Biochemist: The target is the 16S rRNA (guanine(966)-N(2))-methyltransferase RsmD from Sulfobacillus.

Target sequence: MRIVGGWASGLRIEAPPGQGTRPTTERVREAIFNSLRNQVEGARVLDLYAGSGAMALESVSWGAASSVAVEPNRKAQMVIRANIERVNMSEWVRLWPGTAESAVGHFRDKGHQFNLVICDPPWKDGLSATIREGLQDVLAPEAWVVVEHPTGQDFGPLMGTILVKTRRYGDTTISYWTRS

Starting minibinder: MSIPEQIKLTKRALNRAIALNKQKKEEEKKKGSAKEKVEALTIIIKILETILATLKALDEYLKSQ

Predicted structure:
């Protein structure tokens, strides 16, 4: 797979283990960052379910000032580290080893806020109540939250935000939320 | 364009060139066909490093005035 846009467009990255059959991942990534190009430049990005780190790396290529890739699985963490090196983005991208819930708690306690948060949780799990209720504590003013989820899934409200729009890409839907 | 903005864009170009050079080196090891591109990227990287160092020095001087 590859970075699709921005200053690192065309650089190759490794796909996460067991995800080689996900269609249109590059298409969906491009669509998300086209929709958010005015918000991504200079942004502090949080990728809560990073997987291979593709979204965290892509955001930096589109102009983010920094991104944090949150990932609890050790094999996926190794893929993220390799991808950061492969595209030479260690100045901008940081791996945060741990769960989304522990990362949000950590950044809340540190007073760190993000302009853009990306959520692509495992579809069987969705977003936990901890994330749906607690994410507001790490959102900067005018922050955006992007949630990738199965088409037709209602995962409930993100406290402290409003739903702005949705975009359907087959079995995948992208929901865009902004801080209220 | 401000000096801080020029530094930002130069860092992006430098890091892209370094990443592309790494990936072209892997291609050369497999096929042997990327040697000229690796050599060209090496020269480009040296030029970008010099530009970045100069811009950083200028930025520091201006901030100390």
């Amino acid at each position: 797979m590859r970075i699709v846009g921005g200053w690192a467009s065309g650089l190759r990255i490794e796909a996460p283990p067991g995800q080689g059959t996900r269609p249109t991942t590059e298409r969906v990534r491009e669509a998300i960052f086209n929709s958010l190009r005015n918000q991504v430049e200079g942004a502090r990005v949080l990728d809560l379910y990073a997987g291979s780190g593709a979204m965290a790396l892509e955001s930096v290529s589109w102009g983010a000032a920094s991104s944090v890739a949150v990932e609890p699985n050790r094999k996926a963490q190794m893929v993220i580290r390799a991808n950061i090196e492969r595209v030479n983005m260690s100045e901008w991208v940081r791996l945060w080893p741990g769960t989304a819930e522990s990362a949000v708690g950590h950044f809340r306690d540190k007073g760190h806020q993000f302009n853009l948060v990306i959520c692509d949780p495992p579809w069987k799990d969705g977003l936990s109540a901890t994330i749906r209720e607690g994410l507001q504590d790490v959102l900067a003013p005018e922050a955006w939250v992007v949630v990738e989820h199965p088409t037709g899934q209602d995962f409930g409200p993100l406290m402290g935000t409003i739903l702005v729009k949705t975009r359907r890409y087959g079995d995948t839907t992208i929901s865009y939320w902004t801080r209220s | 364009m401000s000096i801080p903005e020029q530094i930002k864009l130069t860092k992006r170009a430098l890091n892209r060139a370094i990443a592309l050079n790494k990936q072209k080196k892997e291609e050369e090891k497999k096929k042997g066909s990327a040697k000229e591109k690796v050599e060209a990227l090496t020269i480009i990287i040296k030029i970008l490093e010099t530009i970045l160092a100069t811009l950083k020095a200028l930025d520091e001087y201006l901030k100390s005035q």

Structural biologist: All structures and binding effects here are computed estimates, untested by experiment.

Biochemist: What does N15S do in the binder's first helix?

Structural biologist: It scores level with the start, which remains the baseline. Binder Asn15 hydrogen-bonds to target Asn88 and rests against Trp92. Serine keeps both partners and adds target Trp7, but binder Lys22 loses its hydrogen bonds to target Glu85 and Asn88. These changes may cancel.

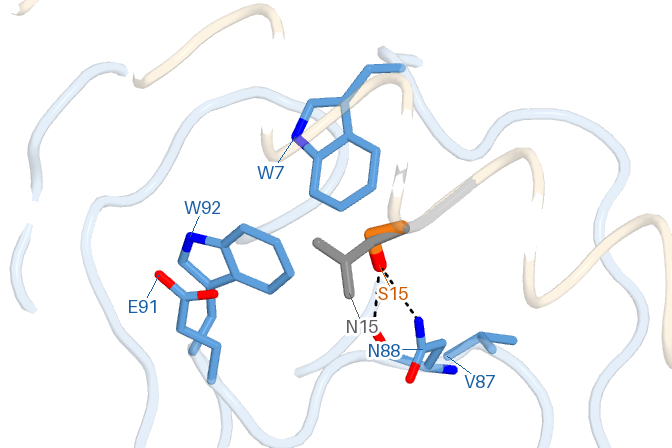
N15S, with the old side chain gray, the new one orange, and target residues including Trp7, Asn88 and Trp92 blue. Each close-up shows one of several predicted models, with close polar atoms joined by dashes; the text follows the consensus of the predictions, so the two can differ.

Biochemist: And Q23W, farther along that helix?

Structural biologist: It is predicted to weaken binding. Binder Gln23 lies against target Leu11, Arg12 and Arg86, hydrogen-bonding to the backbones of those arginines. Tryptophan lacks that amide, and the binder adopts a different pose, with the ring against target Gly6, Trp7 and Trp62.

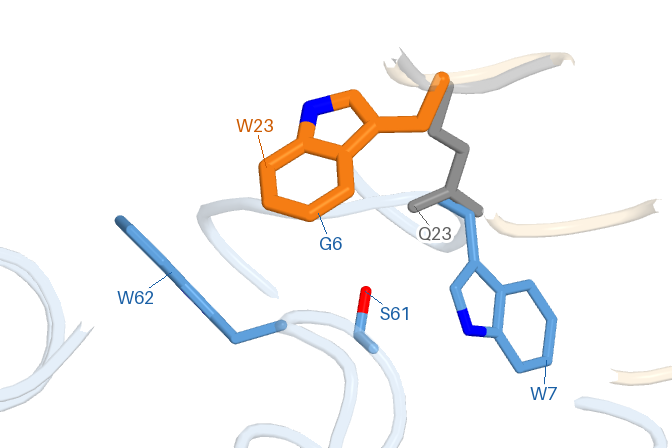
Q23W near target Gly6, Trp7 and Trp62, with the old binder overlaid on the new pose.

Biochemist: How does R16N fare?

Structural biologist: Predicted affinity is lower. Binder Arg16 leans on target Trp7 and hydrogen-bonds to the backbones of Trp7 and Ser9. Asparagine retains the Trp7 interactions but loses Ser9, suggesting that it is too short to engage enough of this target loop.

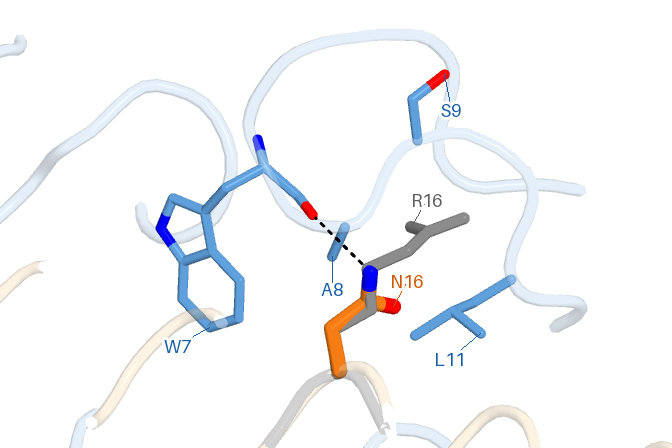
R16N beside target Trp7, Ala8, Ser9 and Leu11.

Biochemist: What about I43F, in the second helix?

Structural biologist: Predicted binding is essentially unchanged, so the edit is not kept. Neither side chain contacts the target consistently, and the larger aromatic group adds no evident interface.

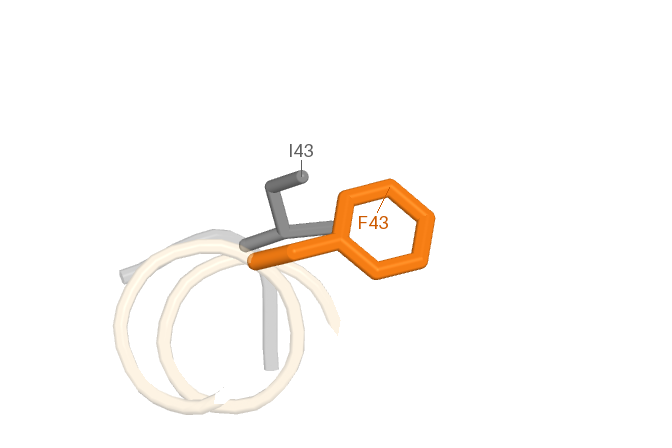
I43F, with no target residue close enough to draw.

Biochemist: What happens with Q23R?

Structural biologist: It brings a large predicted loss. The binder can no longer be placed reliably, so its new contacts are unknown. Possibly a longer, positive side chain is unwelcome where glutamine nestles against target Arg12 and Arg86, which are also positive.

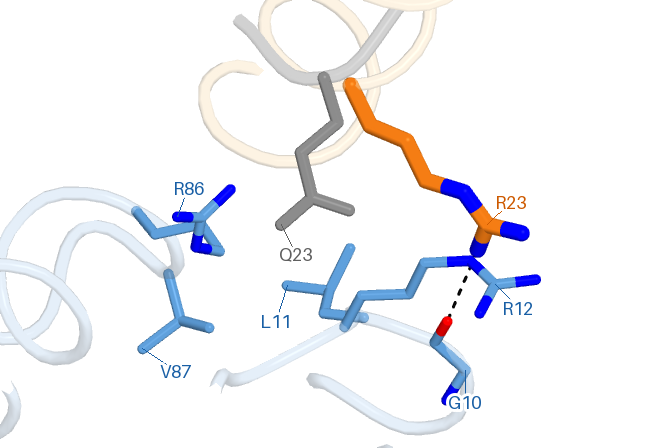
Q23R with target Leu11, Arg12 and Arg86.

Biochemist: And A19N?

Structural biologist: That design scores far below the baseline. Binder Ala19, in the first helix, sets its methyl group against target Leu11 and Val87. With asparagine, the binding arrangement becomes uncertain. My inference is that a larger, polar group fits poorly into this close hydrophobic contact.

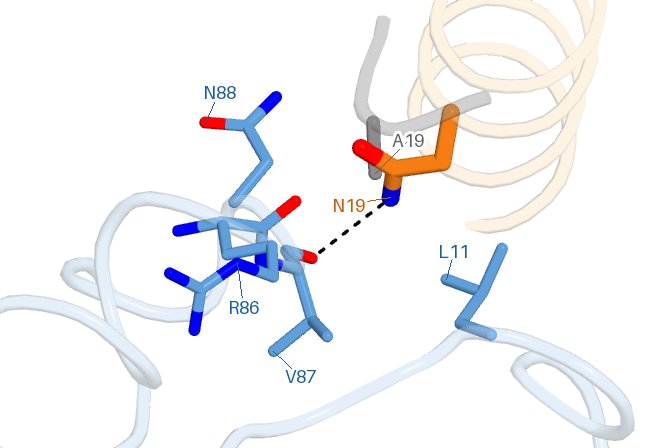
A19N with target Leu11, Arg86, Val87 and Asn88.

Biochemist: How does K11N compare?

Structural biologist: It scores about the same, and the baseline stands. Binder Lys11 forms a salt bridge with target Glu91, and asparagine substitutes a hydrogen bond to the same residue. A neutral polar partner seems sufficient here.

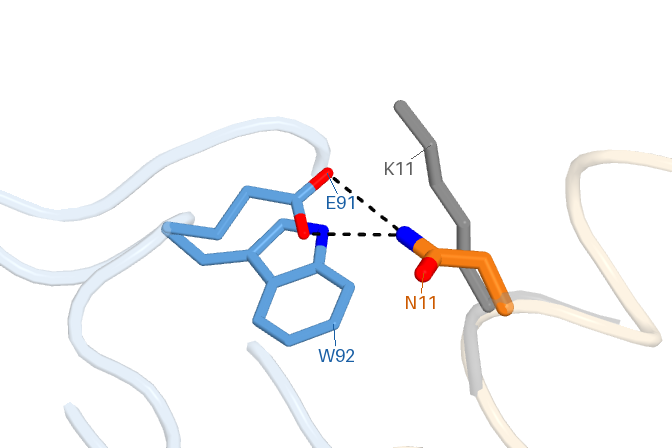
K11N beside target Glu91 and Trp92.

Biochemist: What does N15D do?

Structural biologist: It is inferior by the score. Aspartate still hydrogen-bonds to target Asn88, but rests against Trp7 instead of Trp92. Since its shape resembles asparagine's, the cost may come from placing a negative charge near the target's tryptophans and acidic Glu91.

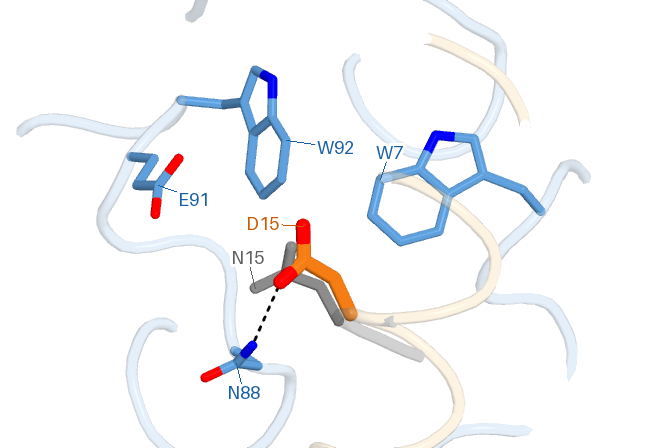
N15D among target Trp7, Asn88, Glu91 and Trp92.

Biochemist: And K30E, toward the end of the first helix?

Structural biologist: This is a predicted gain and becomes the baseline. Neither lysine nor glutamate has a lasting target contact, although binder Asn15 now also touches target Trp7. The charge reversal might influence the helix or the overall electrostatics, but the contacts give no clear explanation.

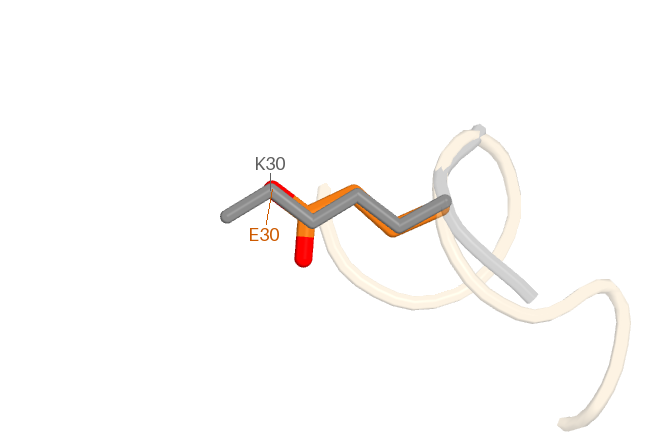
K30E, with no target residue within drawing distance.

Biochemist: With K30E in place, what does N15S do?

Structural biologist: Again predicted affinity holds steady, so asparagine stays. Both side chains meet target Trp7 and Trp92. Serine's hydrogen bond goes to the backbone of target Asn88, while binder Lys22 loses its bond to that residue. It looks like an equivalent way to occupy the site.

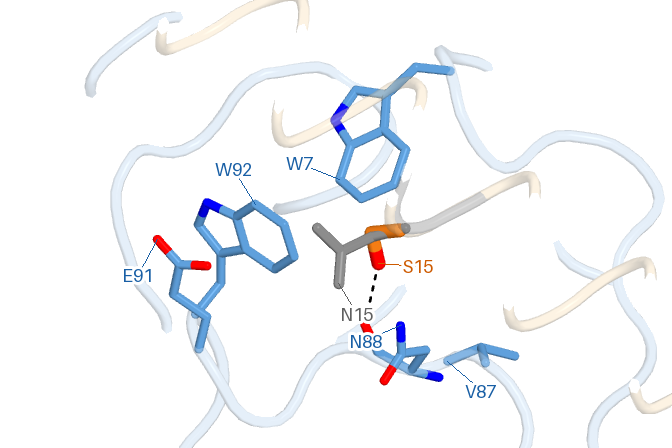
N15S with target Trp7, Val87, Asn88 and Trp92.

Biochemist: How about R12W in the binder?

Structural biologist: It is predicted to strengthen binding, and joins K30E in the baseline. Binder Arg12 touches target Trp7, forms a salt bridge with Glu41 and hydrogen-bonds to the Gly63 backbone. Tryptophan gives up those polar links and settles against target Trp7, Gly63 and Trp92. Burying a broad ring in this aromatic patch probably outweighs interactions for which water competes.

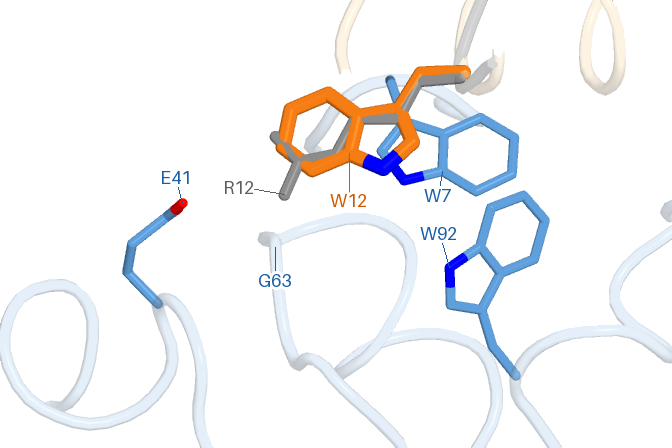
R12W among target Trp7, Glu41, Gly63 and Trp92.

Biochemist: What comes of K22Y?

Structural biologist: It scores below the baseline. Binder Lys22 makes a salt bridge with target Glu85 and hydrogen-bonds to its backbone and to Asn88. Tyrosine exchanges this network for contact with target Arg86, which apparently cannot replace what the flexible, charged amine provides.

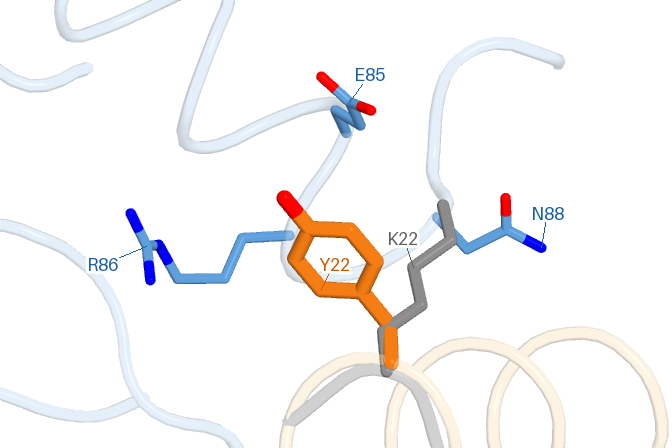
K22Y beside target Glu85, Arg86 and Asn88.

Biochemist: And Q23W on the present baseline?

Structural biologist: This time it roughly ties by the score, and glutamine is retained. Tryptophan loses the backbone hydrogen bonds to target Arg12 and Arg86 but lies against Arg12, while binder Lys11 gains packing with target Glu91. The earlier change of pose does not recur, perhaps because the intervening edits hold the binder in place. An edit's effect can depend on its background.

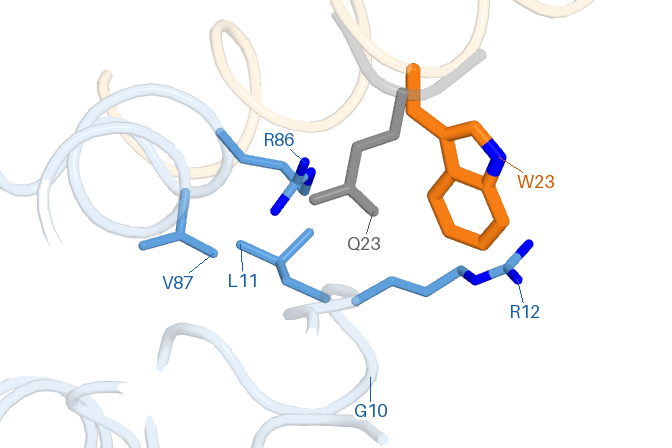
Q23W near target Leu11, Arg12 and Arg86.

Biochemist: Where does N15Y land?

Structural biologist: Predicted affinity is similar, so the baseline is unchanged. Tyrosine keeps contact with target Trp7 and Trp92, hydrogen-bonds to Glu91, and bonds to Asn88 through its own backbone. Binder Lys56 replaces Lys11 as the salt-bridge partner of target Glu91, and binder Ile18 loses touch with target Asn88. The interface seems to rearrange without net benefit.

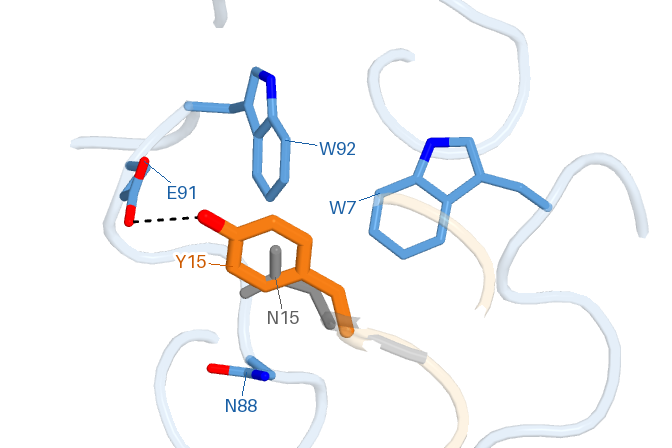
N15Y among target Trp7, Asn88, Glu91 and Trp92.

Biochemist: And N15G?

Structural biologist: That is a predicted loss. Glycine only grazes target Trp7, Val87 and Asn88, and binder Lys22 loses its hydrogen bonds, though binder Lys56 gains a salt bridge to target Glu91. Missing side-chain contacts probably matter, and glycine's flexibility may also destabilize the helix.

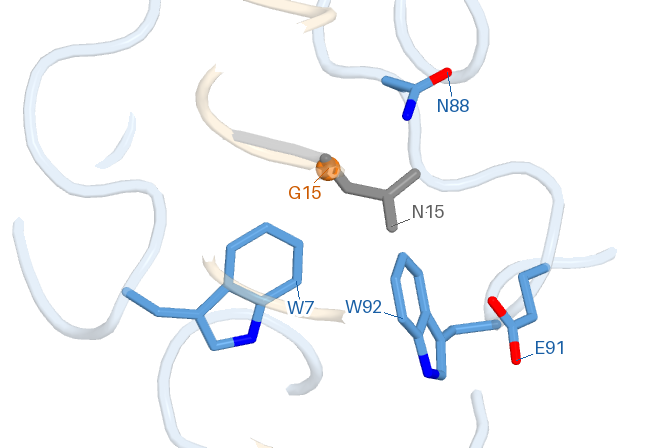
N15G with target Trp7, Asn88, Glu91 and Trp92.

Biochemist: What does K46A do in the second helix?

Structural biologist: It scores above the baseline and is kept. Neither residue steadily contacts the target. Elsewhere, binder Lys56 gains a salt bridge with target Glu91, while binder Lys22 loses its bond to the target's Glu85 backbone. That bridge also appears with N15Y and N15G, so it is an insufficient explanation. Alanine's preference for helices might contribute.

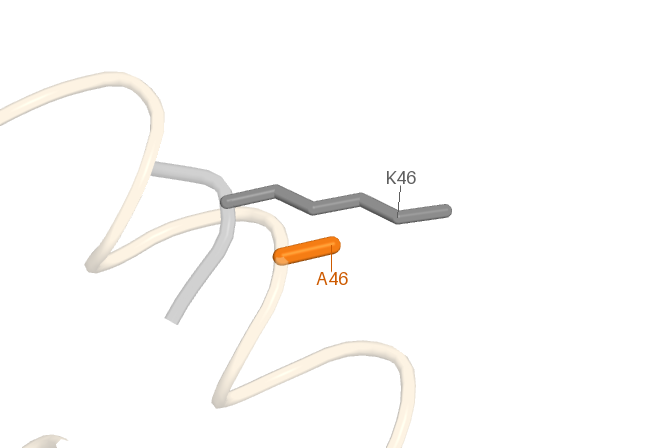
K46A, with the old binder overlaid on the new pose and no target residue near enough to draw.

Biochemist: How does R16M fare?

Structural biologist: It leaves predicted binding about where it is, so arginine stays. Methionine gives up the backbone hydrogen bonds to target Trp7 and Ser9 but lies along Trp7, Ala8 and Leu11. Taken with R16N, this suggests that reach matters more than charge, with hydrophobic contact standing in for hydrogen bonds.

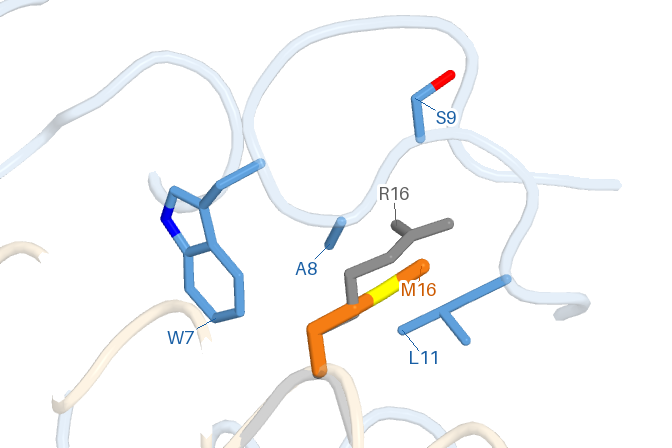
R16M beside target Trp7, Ala8, Ser9 and Leu11.

Biochemist: Which design is best overall?

Structural biologist: The one carrying K30E, R12W and K46A. Its predicted affinity is far higher than the starting design's, and its interface is modeled with confidence.

Final sequence: MSIPEQIKLTKWALNRAIALNKQKKEEEKEKGSAKEKVEALTIIIAILETILATLKALDEYLKSQ

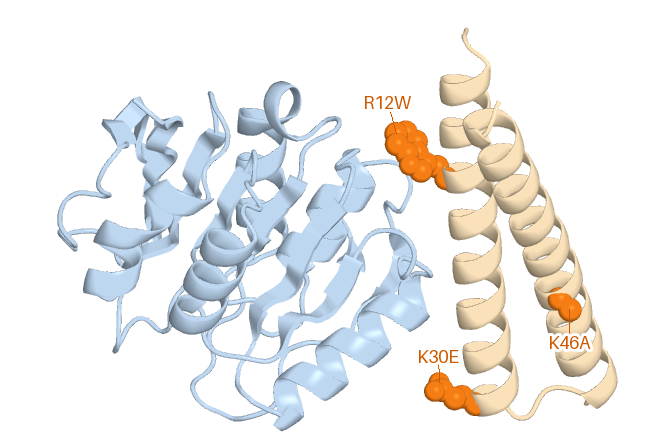
The final complex, with the target pale blue, the binder pale orange, and the side chains changed by R12W, K30E and K46A as orange spheres.

Biochemist: So what does this target want from a binder?

Structural biologist: The predictions favor a helical face that combines hydrophobic contact with well-placed polar groups. They prefer tryptophan at binder position 12, against target Trp7 and Trp92, and small, nonpolar Ala19 against target Leu11 and Val87. Position 15 suits a neutral side chain that can both pack and hydrogen-bond, such as asparagine, serine or tyrosine. Position 16 suits a long one, arginine or methionine. Binder Lys22 supplies an amine to target Asn88, and binder Gln23 an amide to the backbones of target Arg12 and Arg86.

Around these, binder Ile18 and Leu20 add packing, while binder Lys8 pairs with target Glu41, and binder Lys11 and Lys56 with target Glu91, although position 11 also accepts asparagine. Away from the interface, binder Glu30 and Ala46 are favored for unclear reasons.

The predictions argue most strongly against asparagine at binder position 19 and arginine at 23. They also disfavor aspartate or glycine at 15, asparagine at 16 and tyrosine at 22, while tryptophan at 23 is at best neutral.